# Substitutions in a nanobody against a Halomonadaceae extradiol dioxygenase domain protein

Target sequence: MLHSLFISHGSPSLVLSDHPARDFLVALGKRLPRPKGALVISAHFETPNLTLGSAAHPETLHDFYGFPEALYRMHYPAPGMPDTARDLAQALQENGIDAALDPSRPLDHGVWSPLSLLWPDAKVPLLPVSVPIALDTDQQLKIAARLGEYAERENLWLVGSGAATHNLGDRKTEFAEPDAWAREFHAWARDTAEAGDLKAIANWQRLAPHARYAHPTPEHFLPLLMSMGAMRGQPMQALHESFSFGNLSMLVLASASLASSWKQAA

Starting nanobody (VHH): QVQLVESGGGMVQPGGSLRLSCAASGFTFKNIKMSWVRRAPGKGPEWVSTISGNGGYANYADSVKGRFTISRDNAKNTLYLQMNSLKPEDTALYYCAAKGPDGGREHWGQGTQVTVSS

This is the structural model for those sequences.
Amino acid sequence: MLHSLFISHGSPSLVLSDHPARDFLVALGKRLPRPKGALVISAHFETPNLTLGSAAHPETLHDFYGFPEALYRMHYPAPGMPDTARDLAQALQENGIDAALDPSRPLDHGVWSPLSLLWPDAKVPLLPVSVPIALDTDQQLKIAARLGEYAERENLWLVGSGAATHNLGDRKTEFAEPDAWAREFHAWARDTAEAGDLKAIANWQRLAPHARYAHPTPEHFLPLLMSMGAMRGQPMQALHESFSFGNLSMLVLASASLASSWKQAA
Amino acid sequence: QVQLVESGGGMVQPGGSLRLSCAASGFTFKNIKMSWVRRAPGKGPEWVSTISGNGGYANYADSVKGRFTISRDNAKNTLYLQMNSLKPEDTALYYCAAKGPDGGREHWGQGTQVTVSS
Repeated sequence: MLHSLFISHGSPSLVLSDHPARDFLVALGKRLPRPKGALVISAHFETPNLTLGSAAHPETLHDFYGFPEALYRMHYPAPGMPDTARDLAQALQENGIDAALDPSRPLDHGVWSPLSLLWPDAKVPLLPVSVPIALDTDQQLKIAARLGEYAERENLWLVGSGAATHNLGDRKTEFAEPDAWAREFHAWARDTAEAGDLKAIANWQRLAPHARYAHPTPEHFLPLLMSMGAMRGQPMQALHESFSFGNLSMLVLASASLASSWKQAA
Repeated sequence: QVQLVESGGGMVQPGGSLRLSCAASGFTFKNIKMSWVRRAPGKGPEWVSTISGNGGYANYADSVKGRFTISRDNAKNTLYLQMNSLKPEDTALYYCAAKGPDGGREHWGQGTQVTVSS
């Protein structure tokens, strides 16, 4: 049974805010069991074709500007998984999927910001996985299914870090009510993930309401698409729903296994 | 404050080449992915290419793939676009863009004009 999360990672400043999504991620990390390691698909690791981070001690990347100084001082020294990255690349090759290794890939804020709330001691080993931005959705779902099979077999978690809605040109104040387009796309994404509807998600740009406005570029949605692909048609469950800065969905989805753990620990 | 200044535009015949430059300041350039965007006369913005902060990964619009090469020199805080096999439809004002973390808006430079005509 695959243990999987999709996390809307929000603004880099989430870790400093009073937003309910921050408190939820802190509580989630306290209530869930801890994995021996995790594959992390980050919207901010964009490559044409699939790439796996293989650094043994990945650096913390501050891949933003214009934020409070405290964020630039954050350091998240989680260990990498170089042997696992090599093994995964070989398993993918055996299924006809080429994956490059990047032995210097740092942890971008899409990784360390939400994971510093989940696992603040930085002891869970991480394997960064790129969004293969040049591939079509069928290829992305095929890759995701193989990632899910590998993670399940090796008893690793799969974490997608992106956003259900991502139009930074239409931000509001932190606690403003969301616009209809944001609510409608969020609901579609949630319902599609809860149905395990891989056919719908493969066609998300055509089928989802407001798709181009919600995602002017696709990279922040791809971790959700790939998390669903890794689940291979098994439904996910929404554990948290809110919006930040009006129109940024803070949706968190989990596999049934992790949703059960969350509910039992309450 | 973020500043992006493009240069290297000009007039060139079809099949010709140009190299655009963008000087960046006011942020840690090497950490930020950068893009080229163009605006043809009477049209909206069209994404051209994006490059990762360390320069290891690049992606291109289908209309320019194989003809244009994005690159960066992080020691000089400079972004480049090598444009080969230029066509009249490449005529546009070309902008350097940084992804804007503090409101979701990209910072754009003033643009540099590229005109492909004979």

The target was an extradiol ring-cleavage dioxygenase class III enzyme subunit B domain-containing protein from Halomonadaceae. All structures, and all gains, losses and neutral effects, were computed estimates rather than measurements. Numbering is sequential along each chain and follows no antibody scheme.

The site consisted mostly of loops. Binder Val2, Phe27, Ile32, Ala98 and His107 gathered around target Tyr65, while binder Asn31 and Pro101 met the same loop between Leu61 and Phe67. Binder Lys33 formed a salt bridge with target Glu46, and binder Tyr57 lay against target Phe45, Thr47 and Thr51. Each step modified the parent, meaning the best design so far.

## Gly103→His

With Gly103→His in place, the binder was predicted to match the parent, which was retained. The CDR3 glycine had grazed target Leu168 and Arg171, whereas histidine rested against target Ser11 and Leu248. The added packing brought no evident benefit.

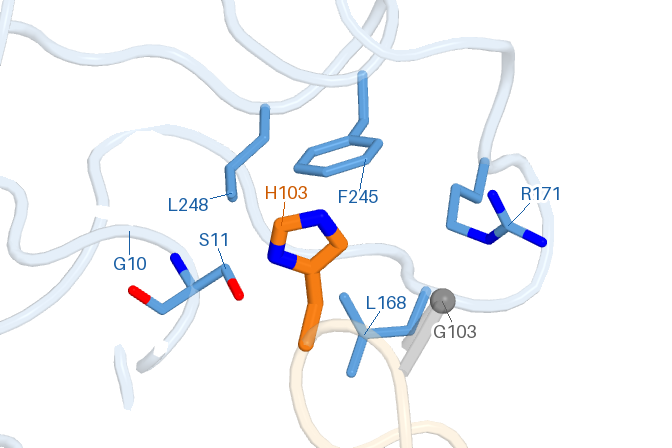
Gly103→His near target Ser11 and Leu248, with the old binder laid onto the new pose (old side chain gray, new orange, target residues blue). Dashes in these pictures mark polar contacts in a single prediction; the text goes by what most predictions agree on, which may be fewer bonds.

## Gly100→Trp

For Gly100→Trp, the prediction was greatly reduced binding. This CDR3 glycine had lightly touched target Tyr65 and Leu168, and the variant could not be placed reliably. There may have been no room for an indole ring.

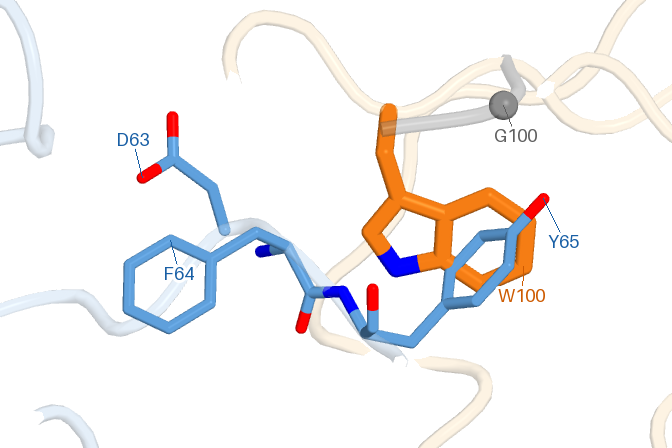
Gly100→Trp laid onto the parent's pose, with target Asp63, Phe64 and Tyr65.

## Asn31→Ile

Against the target, the Asn31→Ile variant was predicted to perform far worse than the parent. In CDR1, Asn31 had contacted target Leu61 and His62 and hydrogen-bonded to the His62 backbone. An isoleucine side chain cannot make that bond, which may explain why no dependable binding mode emerged.

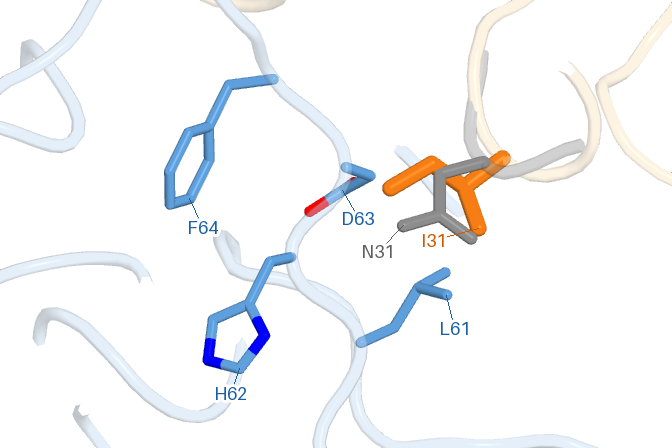
Asn31→Ile beside target Leu61, His62, Asp63 and Phe64.

## Tyr57→Phe

With Tyr57→Phe, the binder was expected to underperform the parent. The CDR2 ring lost its hydrogen bond to target Asp102 and exchanged target Phe45 and Thr51 for Glu46, Pro48 and Ile133, keeping Thr47. The binder's own Asp102 gained contact with target His220. The tyrosine hydroxyl probably helped to position the ring.

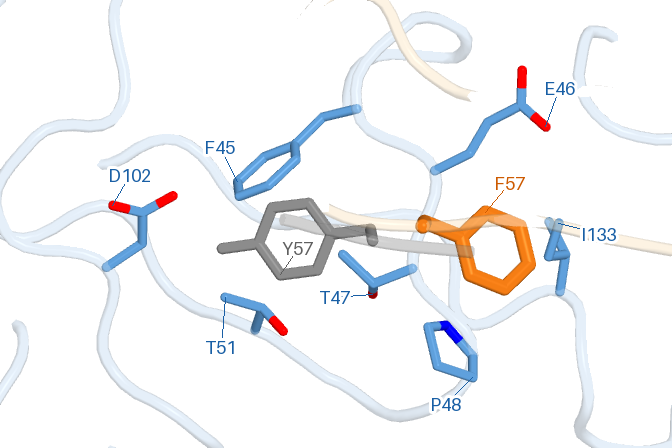
Tyr57→Phe among target Phe45, Thr47, Pro48, Asp102 and Ile133.

## Phe27→Ile

The computed effect of Phe27→Ile was weaker binding. Both side chains at this CDR1 position lay against target Tyr65, so the contacts alone did not explain the decline. A flat aromatic ring may fit that tyrosine better than a branched chain.

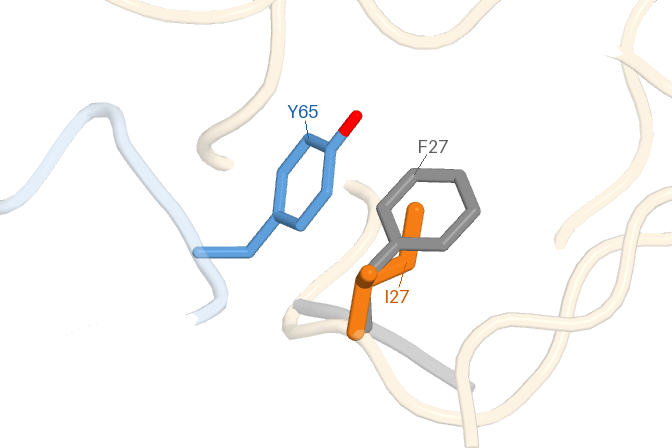
Phe27→Ile next to target Tyr65.

## Phe27→Val

The Phe27→Val variant fared far worse than the parent in predicted binding. Phenylalanine had reached target Tyr65, but the valine variant had no trustworthy placement. Together with the isoleucine result, this suggested that the cost grew as the side chain shrank.

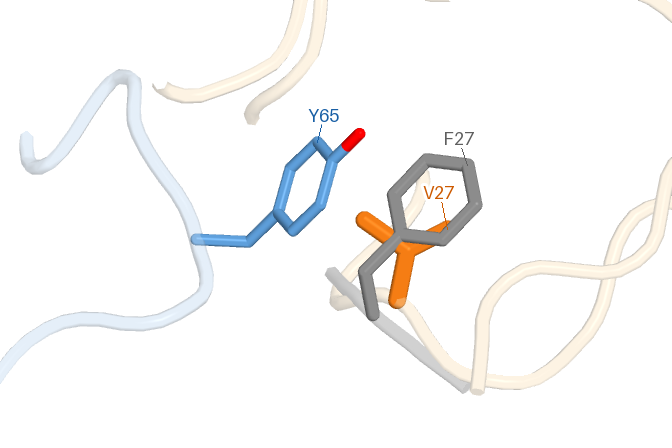
Phe27→Val next to target Tyr65.

## Asn31→Ile + Tyr57→Pro

With Asn31→Ile + Tyr57→Pro, the binder was predicted to fall far short of the parent. The pair removed the side chains that had hydrogen-bonded to target His62 and Asp102, and the resulting complex was uncertain. Asn31→Ile had been very damaging alone, so proline's share could not be determined.

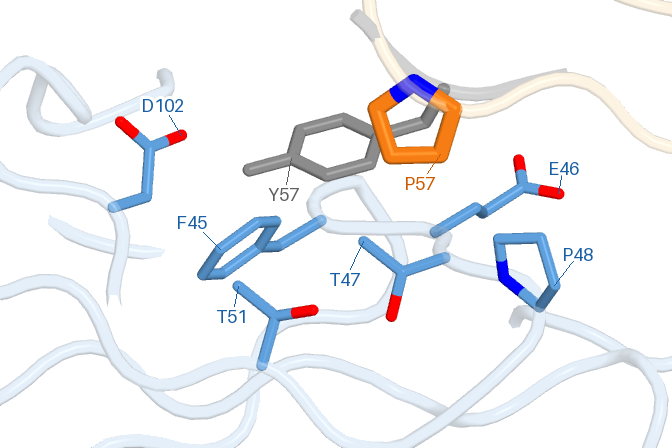
Tyr57→Pro laid onto the parent's pose, with target Phe45, Thr47, Thr51 and Asp102.

## Tyr57→Ile

For Tyr57→Ile, the prediction was a large loss of binding. No reliable complex was obtained. Isoleucine lacks both the hydroxyl that bonded to target Asp102 and the ring that covered target Phe45, Thr47 and Thr51. The milder loss with phenylalanine suggested that both features mattered.

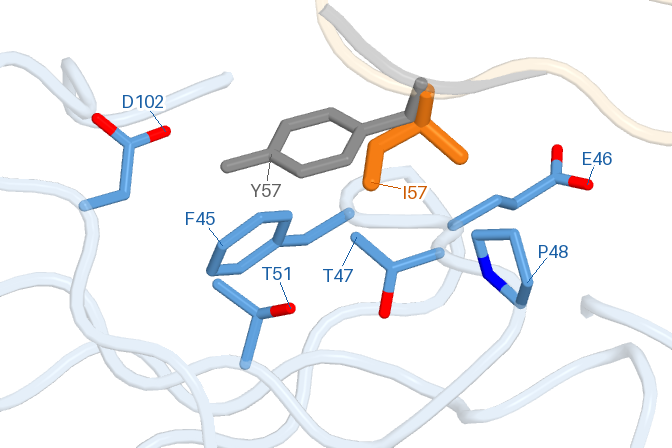
Tyr57→Ile laid onto the parent's pose, with target Phe45, Thr47, Thr51 and Asp102.

## Asn59→Arg + Gly104→Leu

The Asn59→Arg + Gly104→Leu variant was modelled as binding far worse than the parent. Asn59 in CDR2 had only brushed target Ile133, as had Gly104 in CDR3 with target Leu168 and Arg171. The variant's position was unresolved. Either larger side chain might have crowded the interface, but neither was tested alone.

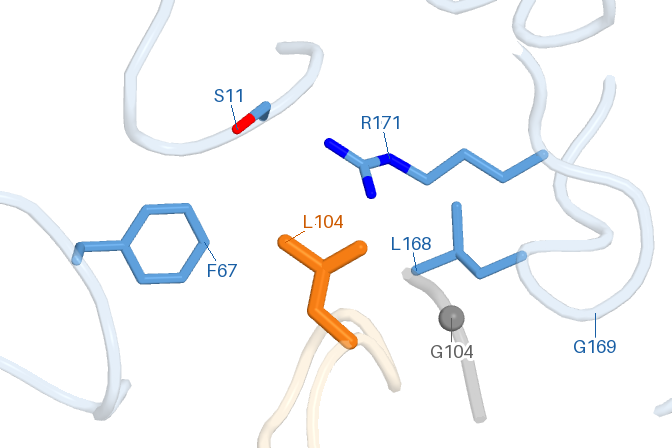
Gly104→Leu near target Ser11, Phe67, Leu168 and Arg171.

## Gly53→Tyr

With Gly53→Tyr in place, the binder was predicted to outbind the parent and replaced it. The CDR2 glycine had made no lasting target contact, whereas tyrosine settled against target Leu61 and Pro106. Its ring probably helped by covering these nonpolar loop residues.

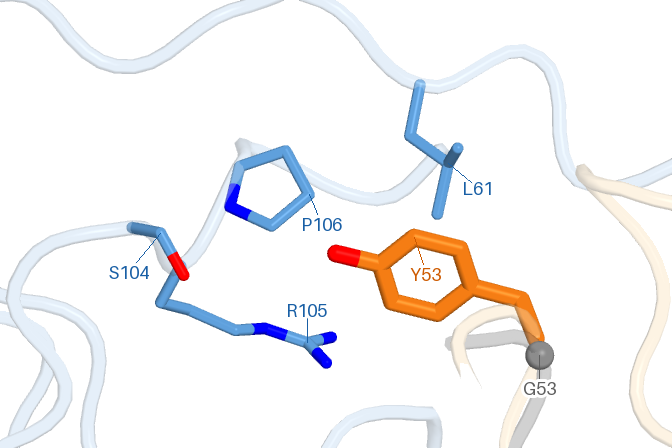
Gly53→Tyr with target Leu61, Ser104, Arg105 and Pro106.

## Ser52→Asp

The computed effect of Ser52→Asp was enhanced binding, and it was carried forward with Tyr53. The CDR2 serine had lacked a stable target partner, while aspartate formed a salt bridge with target Arg105, a likely source of the gain. Elsewhere, binder Lys33 gained a hydrogen bond to the target His44 backbone. Binder Asp102 newly met target Gly10 and bonded through its backbone to target Ser11.

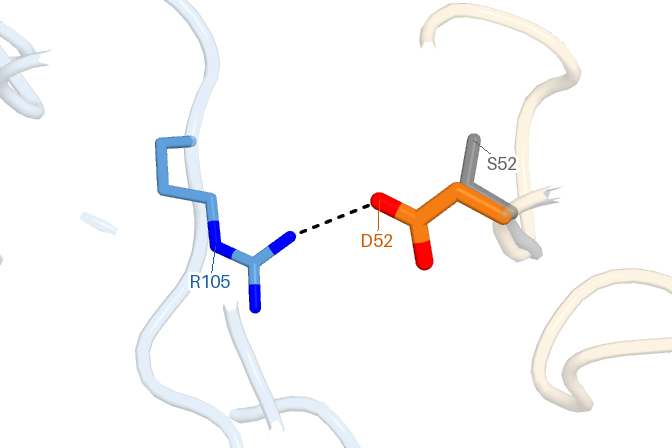
Ser52→Asp beside target Arg105.

## Tyr53→Ser + Lys99→Ala

Against the target, the Tyr53→Ser + Lys99→Ala variant was predicted to perform far worse than the parent. Ser53 lost target Pro106 and only skimmed Leu61, while CDR3 position 99 remained in marginal contact with target Tyr65. The contacts that binder Lys33 and Asp102 had just gained also disappeared. Losing the ring was a plausible cause, although Lys99→Ala could have contributed.

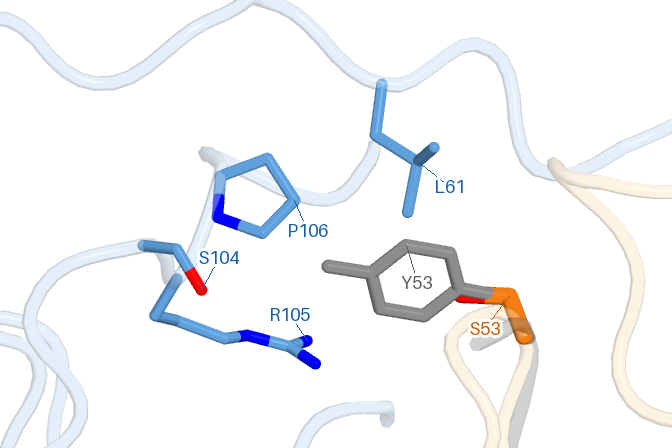
Tyr53→Ser with target Leu61, Ser104, Arg105 and Pro106.

## Lys99→Tyr + Arg105→Val

With Lys99→Tyr + Arg105→Val in CDR3, the binder was expected to underperform the parent by a wide margin. Tyr99, like lysine, scarcely reached target Tyr65, and Val105 lacked the backbone hydrogen bond that binder Arg105 had made to it. Binder Lys33 lost its bond to target His44, while binder Pro101 gained one. Binder Asp102 traded target His9 and Gly10 for His166 and Leu168. This suggested a rearranged loop, attributable to neither substitution individually.

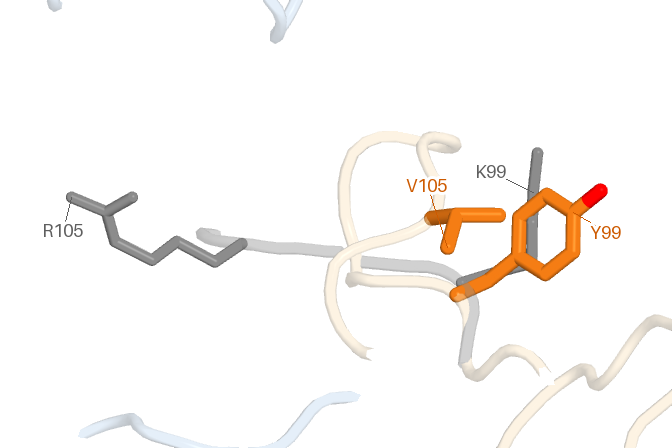
Lys99→Tyr + Arg105→Val, with no target residue near enough to be drawn.

## Gly56→Ser + Pro101→Ser

For Gly56→Ser + Pro101→Ser, the prediction was stronger binding than the parent's, and both were kept. CDR2 position 56 had no persistent target contact before or after. In CDR3, Ser101 kept proline's contact with target Pro12, gave up Phe64 and Phe67, and hydrogen-bonded to the target Asp63 backbone. Binder Asp102 lost its packing against target His220. The new bond may have outweighed these losses, but the substitutions were not tested separately.

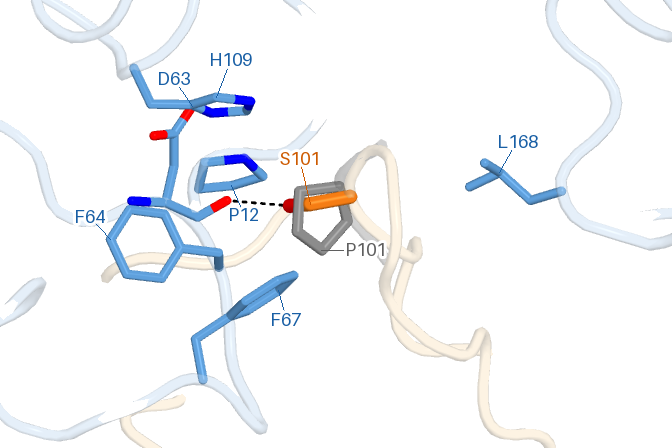
Pro101→Ser among target Pro12, Asp63, Phe64 and Phe67.

## The resulting design

The best design carried Ser52→Asp + Gly53→Tyr + Gly56→Ser + Pro101→Ser. It was predicted to bind far better than the starting nanobody, with a confidently modelled interface.

Final sequence: QVQLVESGGGMVQPGGSLRLSCAASGFTFKNIKMSWVRRAPGKGPEWVSTIDYNGSYANYADSVKGRFTISRDNAKNTLYLQMNSLKPEDTALYYCAAKGSDGGREHWGQGTQVTVSS

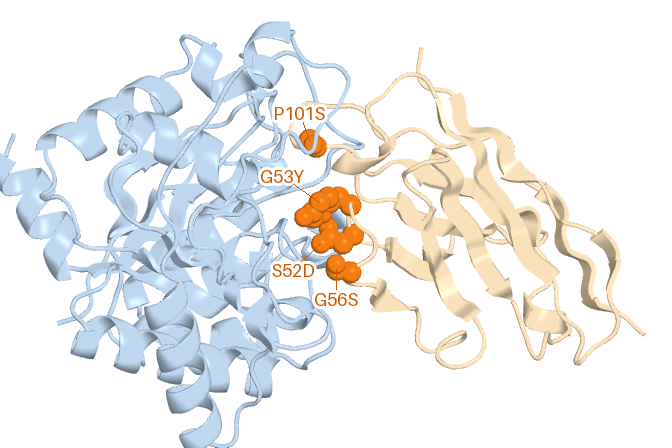
The whole final complex, with the target pale blue, the binder pale orange and side chains that differ from the start as orange spheres.

## What the target wanted from a binder

The predictions favored enclosing target Tyr65 with binder Val2, Ile32, Ala98, His107 and an aromatic Phe27. In CDR2, they favored a ring at 53 against target Leu61 and Pro106, and a tyrosine at 57 bonded to target Asp102.

The preferred polar residues had specific partners. Binder Lys33 and Asp52 complemented the charges of target Glu46 and Arg105, and binder Asp102 hydrogen-bonded to target His9, His166 and His220. Binder Asn31 and Ser101 bonded to the target backbone at His62 and Asp63, although Ser101 was supported only alongside Ser56.

The predictions argued against branched aliphatic residues at binder positions 27, 31 and 57, removal of the Tyr57 hydroxyl, and tryptophan at 100. They also disfavored the paired substitutions tried at 59 and 104, 53 and 99, and 99 and 105.